# Side-chain preferences of a minibinder against an Amycolatopsis PD-(D/E)XK nuclease family protein

Target sequence: MTAGTAATADAITGLLTGYTFTWTNEGELAGQLAAVLSAAGIDVRREARLGPRCRIDLLTGRVGIEVKVKGTAEDVARQLQRYAATGAVDELVLATTRAAHRDMPAELGGVPVTVAYLVHLA

Starting binder sequence: QDYKKYLDSIGFSVENIKKFLEEEIEEKGSDKVEIKFEYKRKGRKAKMTFYLEKDELTVKIEQ

Here is the predicted structure of the unmutated complex.
Amino acid sequence: MTAGTAATADAITGLLTGYTFTWTNEGELAGQLAAVLSAAGIDVRREARLGPRCRIDLLTGRVGIEVKVKGTAEDVARQLQRYAATGAVDELVLATTRAAHRDMPAELGGVPVTVAYLVHLA
Amino acid sequence: QDYKKYLDSIGFSVENIKKFLEEEIEEKGSDKVEIKFEYKRKGRKAKMTFYLEKDELTVKIEQ
């Protein structure tokens, strides 16, 4: 069942993980995720500014979505913590192709973090 | 068309995806755009291709 325009991190994660994607870079993957969200009726902004010198890949309402295809879990966690510190988001989704990112803490800077693990099959 | 019924059944709005692709064309300054992904949920599997050129959307679903 597709959620309406007001989506939670759990609903977003459930939606995105029902798809597989073919992409060559992080920006392309972010675009495909935005397309799936839009198709499901979820308004999303790309490259949303959360504060001075702070942008997140996708934002819908107060749910931030960061897309990662590389990098260490530690570096990603630091980046998500910067987003949490802005006060602009109530929930964070890490949409990642890296299995190592699944160990992300469930909360960073007082903001719940959900991992949407995206499996690439082609 | 038959693809609209299928897409509606999985909560996928053809109207919304077309609008998204129109915005991508305008943003990039191109005259066409294609996007592909695979739906694999609830025991269903479909490869979907959306192609927009000159305001005409082509949809291909392979199950």

The target is a PD-(D/E)XK nuclease family protein from Amycolatopsis, and the 63-residue binder meets it along two adjoining surfaces. Binder helix 2 lies against the target helix bearing A34, A35, S38 and A39, with target R46 on a nearby loop. Binder strand 1 forms backbone hydrogen bonds with G18 and T20 of the target and places side chains against its Y19, F21, Q32 and V36.

All structures here are computed rather than measured, so every effect on binding is a prediction.

## Helix 2 and the target helix

Round 1 makes the substitution F20N in helix 2, which is predicted to be very harmful. The phenylalanine rests on target A34, A35 and S38, whereas the asparagine variant cannot be placed reliably on the target. These small target side chains probably form a shallow surface that a broad ring covers better than a short amide.

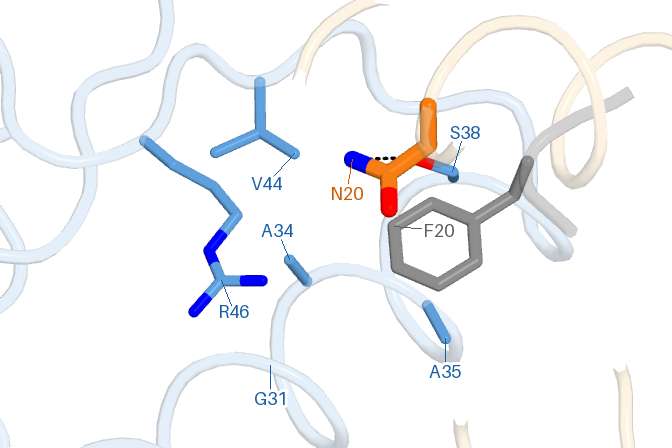
F20N beside target A34, A35 and S38, with the old side chain in gray, the new one in orange and target residues in blue. Only one of the repeated predictions is pictured each time, with dashes for its possible hydrogen bonds; the description keeps to bonds found in a majority of the models.

In round 2, E24K, one turn along the helix, is expected to reduce affinity. Glutamate forms a salt bridge with target R46, while lysine brings a positive charge close to that arginine, presumably turning attraction into repulsion. The binder keeps E24.

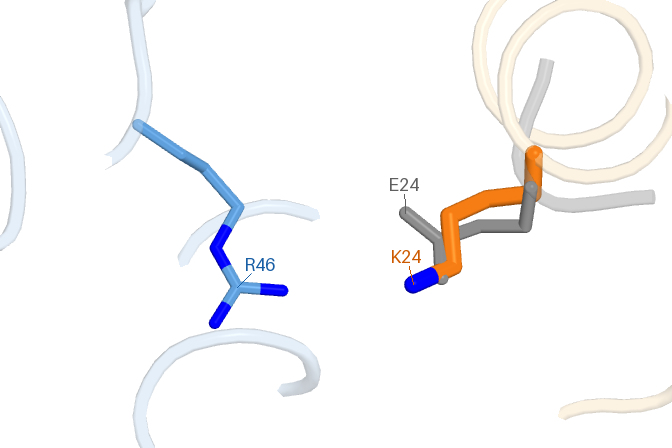
E24K next to target R46.

## The middle of strand 1

Round 3 tests F37Y, a large predicted loss. The starting phenylalanine sits against target Y19, F21 and V36, and the added hydroxyl leaves the binder without a dependable modelled position. This largely hydrophobic patch may offer the hydroxyl neither room nor a hydrogen-bonding partner.

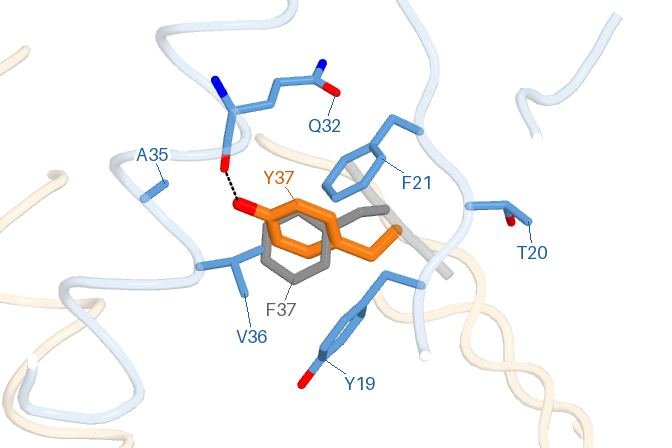
F37Y among target Y19, F21, Q32 and V36.

E38L, in round 4, is computed to be unfavorable. The backbone hydrogen bond with target T20 survives, but the glutamate's additional hydrogen bond to T20 gives way to leucine contacts with target T20 and L121. The extra nonpolar contact apparently does not compensate for removing a polar side chain.

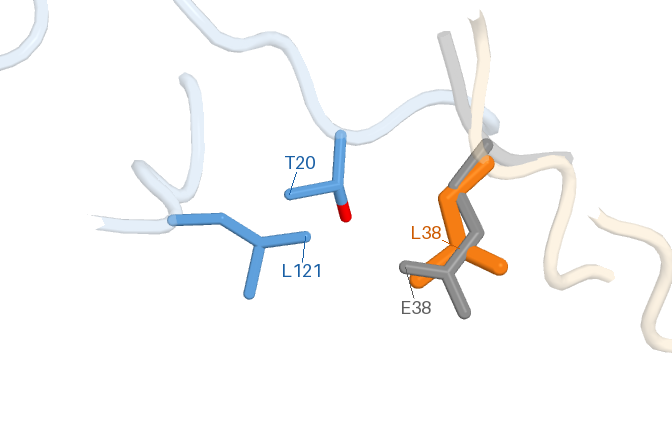
E38L with target T20 and L121.

## Either side of the loop between the helices

Round 5 introduces N16V early in helix 2 and is expected to reduce affinity sharply. Asparagine hydrogen-bonds to the backbone of target S38 and touches target A39, while the valine variant yields no trustworthy arrangement of the complex. Valine's side chain cannot make that bond, and its β-branching suits helices poorly, so either may contribute.

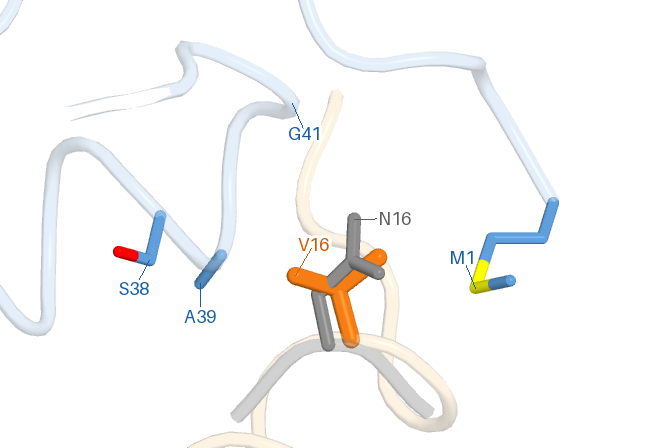
N16V near target S38, A39 and G41.

In round 6, I10E in helix 1 is predicted to be harmful. Isoleucine only grazes target Y19, yet the placement of the glutamate variant is uncertain. So slight a contact does not explain the result, although a new charge might disturb the binder's own packing.

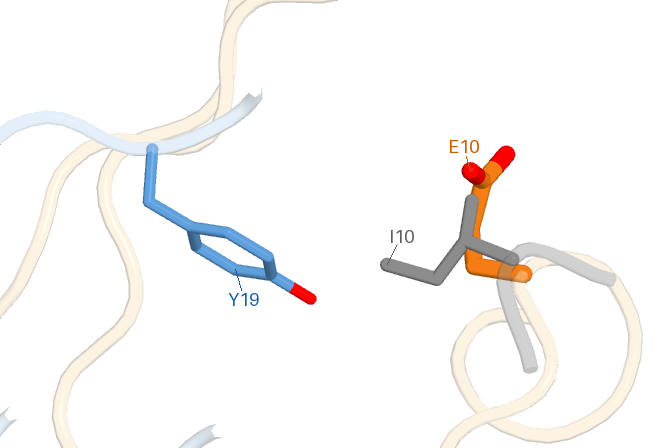
I10E near target Y19, with the variant overlaid on the earlier design's pose.

## The end of strand 1

R41K, the substitution in round 7, is predicted to be harmless, with no clear gain. Both side chains lie against target G18, and lysine adds a hydrogen bond to the backbone of target G14. The two long, positive residues seem to serve equally well, and the starting sequence remains the best design so far.

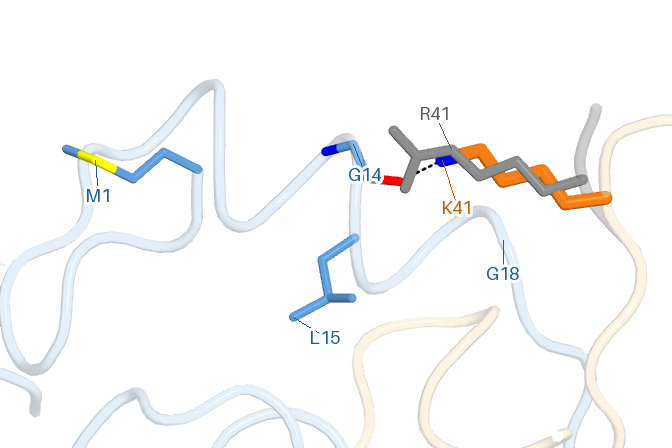
R41K alongside target G14, L15 and G18.

Round 8 tests the neighboring K40N, which is predicted to be helpful. Asparagine preserves the backbone hydrogen bond with target G18 and gives up the lysine's contact with target T20. Losing a contact does not itself explain a gain, but a compact, neutral side chain may fit more easily beside the paired backbones. K40N is carried forward.

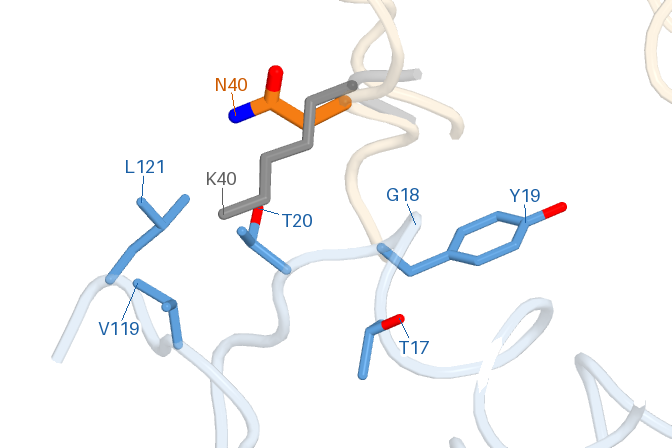
K40N with target G18, Y19 and T20.

## The nonpolar face of helix 2

In round 9, F20I is computed to be strongly unfavorable relative to the K40N design. The ring that covers target A34, A35 and S38 is removed, and no convincing bound arrangement emerges. Since isoleucine is also nonpolar, hydrophobicity alone appears insufficient here.

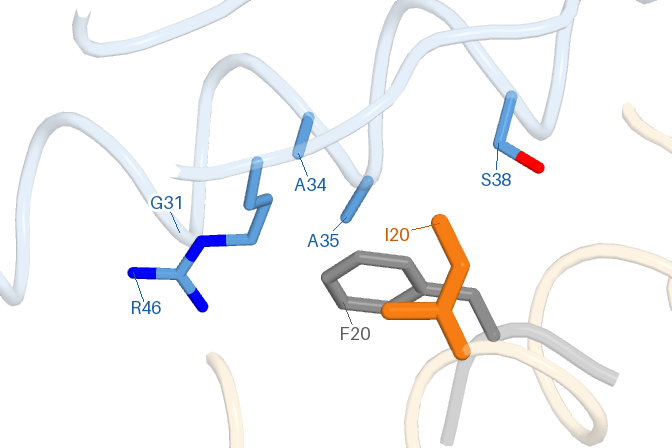
F20I facing target A34, A35 and S38.

Round 10 makes I17V, a predicted loss. Isoleucine spans target A35 and A39, but valine, one carbon smaller, reaches only A39. Alanines project so little that the binder probably has to supply the length needed for close packing.

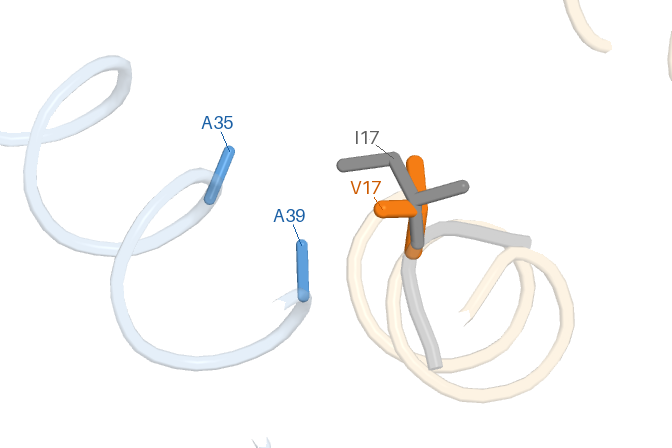
I17V opposite target A35 and A39.

F20G, in round 11, is expected to reduce affinity greatly. No side chain remains to cover target A34, A35 and S38, and the binder's position on the target becomes unclear. Glycine may also loosen the helix, but the missing aromatic ring is what this variant shares with F20N and F20I.

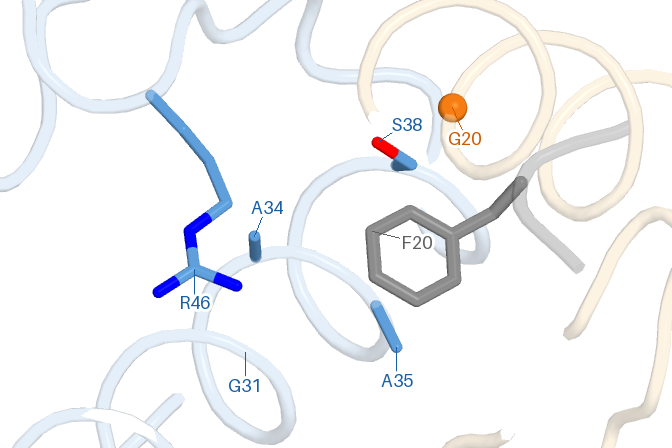
F20G with target A34, A35 and S38.

## Strand 1 around target G18 and Y19

Round 12 introduces F37L, which is expected to enhance affinity greatly. Leucine retains the contacts with target Y19 and V36 and meets target Q32 in place of F21. Elsewhere, binder E38 comes to rest against target T20, and binder M48 in strand 2 loses contact with target Y19. Taken with F37Y, this suggests that a smaller nonpolar side chain lets the strand settle better than a ring does. F37L joins K40N in the best design so far.

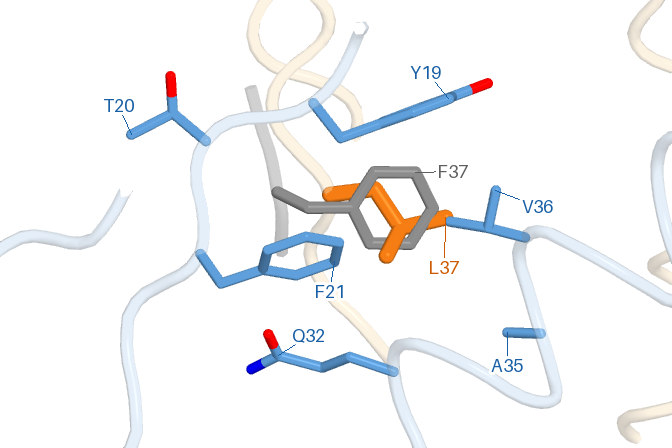
F37L among target Y19, F21, Q32 and V36.

Round 13 repeats R41K on this new background, where it is computed to be neutral. Here arginine already hydrogen-bonds to the backbone of target G14 and lies against target G18. Lysine reproduces those interactions, and the binder retains R41.

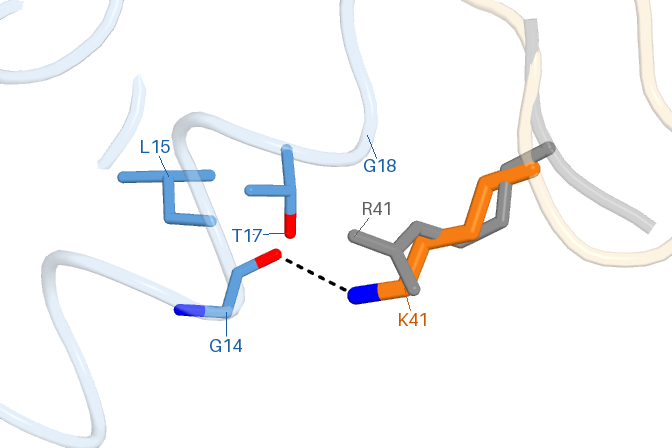
R41K near target G14, T17 and G18.

## Helix 2 beside the target's charged loop

In round 14, E27R is predicted to be harmful. The glutamate has no persistent contact with the target. Arginine forms a salt bridge with target E47 but also lies against the positively charged target R46. As with E24K, repulsion from R46 is a plausible cause, here apparently outweighing the new attraction.

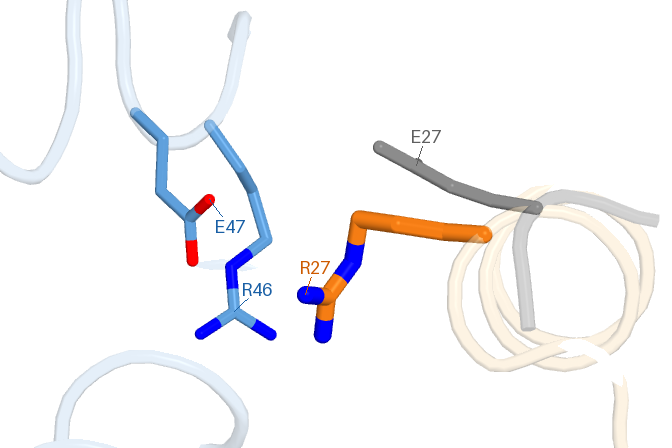
E27R beside target R46 and E47.

## Side chains near target T20 and A35

Round 15 tests N40H in strand 1, and it is computed to be unfavorable. Histidine keeps the backbone hydrogen bond with target G18 and touches target T20, as the original lysine does. Both fare worse than asparagine, which suggests that bulk directed at T20 from this position carries a cost.

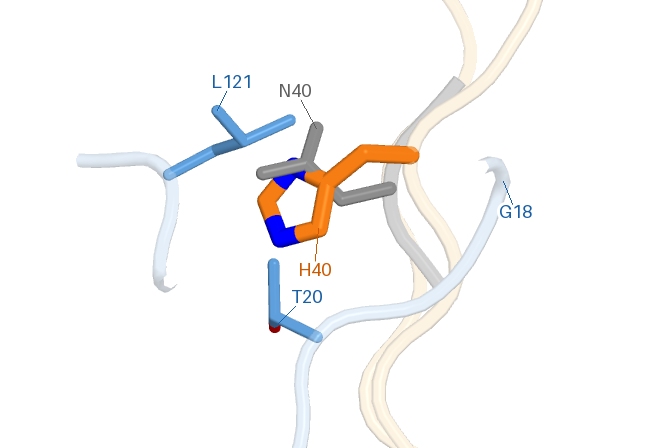
N40H with target G18, T20 and L121.

E38T, on the same strand in round 16, is predicted to be harmless but is not adopted. Threonine maintains the backbone hydrogen bond with target T20 while shedding the glutamate's packing against it. Backbone pairing seems to be the main role here, with a small polar residue tolerated better than leucine is on the starting background.

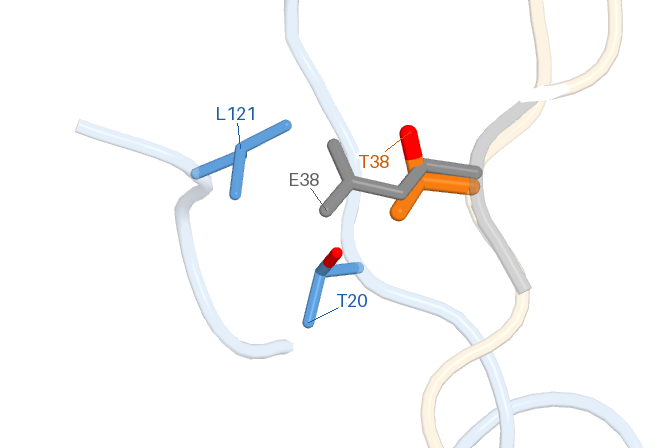
E38T next to target T20 and L121.

Round 17 makes I17M in helix 2, which is expected to leave affinity about the same. Methionine holds the contact with target A35 and loses that with A39, the reverse of valine. Reaching A35 therefore appears to matter more. The binder keeps I17.

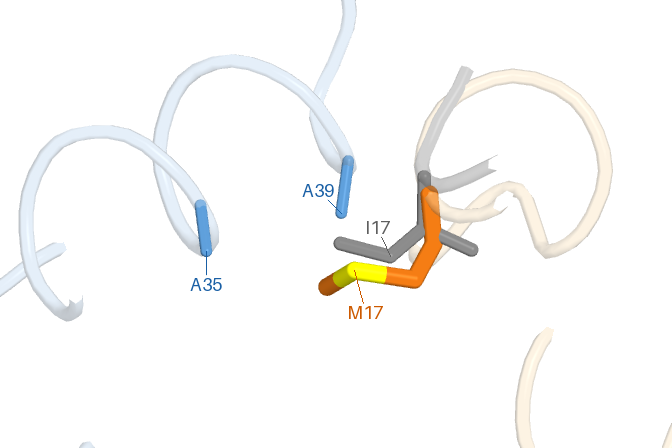
I17M facing target A35 and A39.

## The whole interface

The best design overall carries F37L and K40N. It represents a large predicted gain over the start, and its interface is modelled with confidence.

Final binder sequence: QDYKKYLDSIGFSVENIKKFLEEEIEEKGSDKVEIKLEYNRKGRKAKMTFYLEKDELTVKIEQ

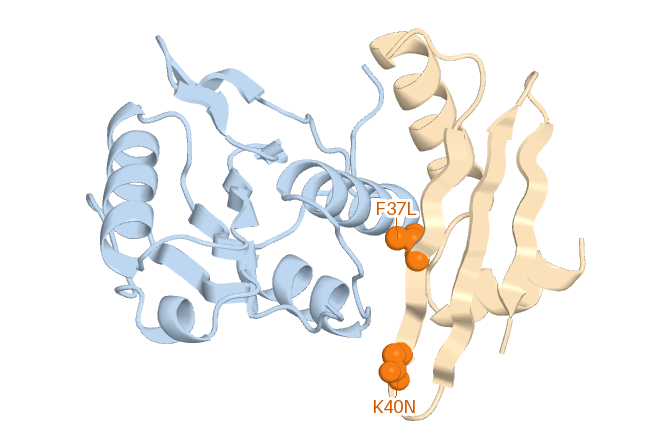
The final complex, with the target in pale blue, the binder in pale orange and the side chains changed by F37L and K40N as orange spheres.

Along helix 2, the predictions favor phenylalanine at binder position 20 to cover target A34, A35 and S38, and asparagine at 16 to hydrogen-bond with the backbone of target S38. They also favor a nonpolar residue at 17 long enough to reach target A35, either isoleucine or methionine, and glutamate at 24 to pair with target R46. They argue against a positive charge at binder position 24 or 27, and against glutamate at 10 in helix 1.

Along strand 1, the favored design pairs its backbone with target G18 and T20. Binder position 37 does best with leucine, a medium-sized nonpolar side chain, while phenylalanine fares far worse and tyrosine worse still. Position 38 accepts polar glutamate or threonine but disfavors leucine, and position 41 accepts arginine or lysine. At 40, the predictions favor a compact asparagine over larger side chains that reach target T20.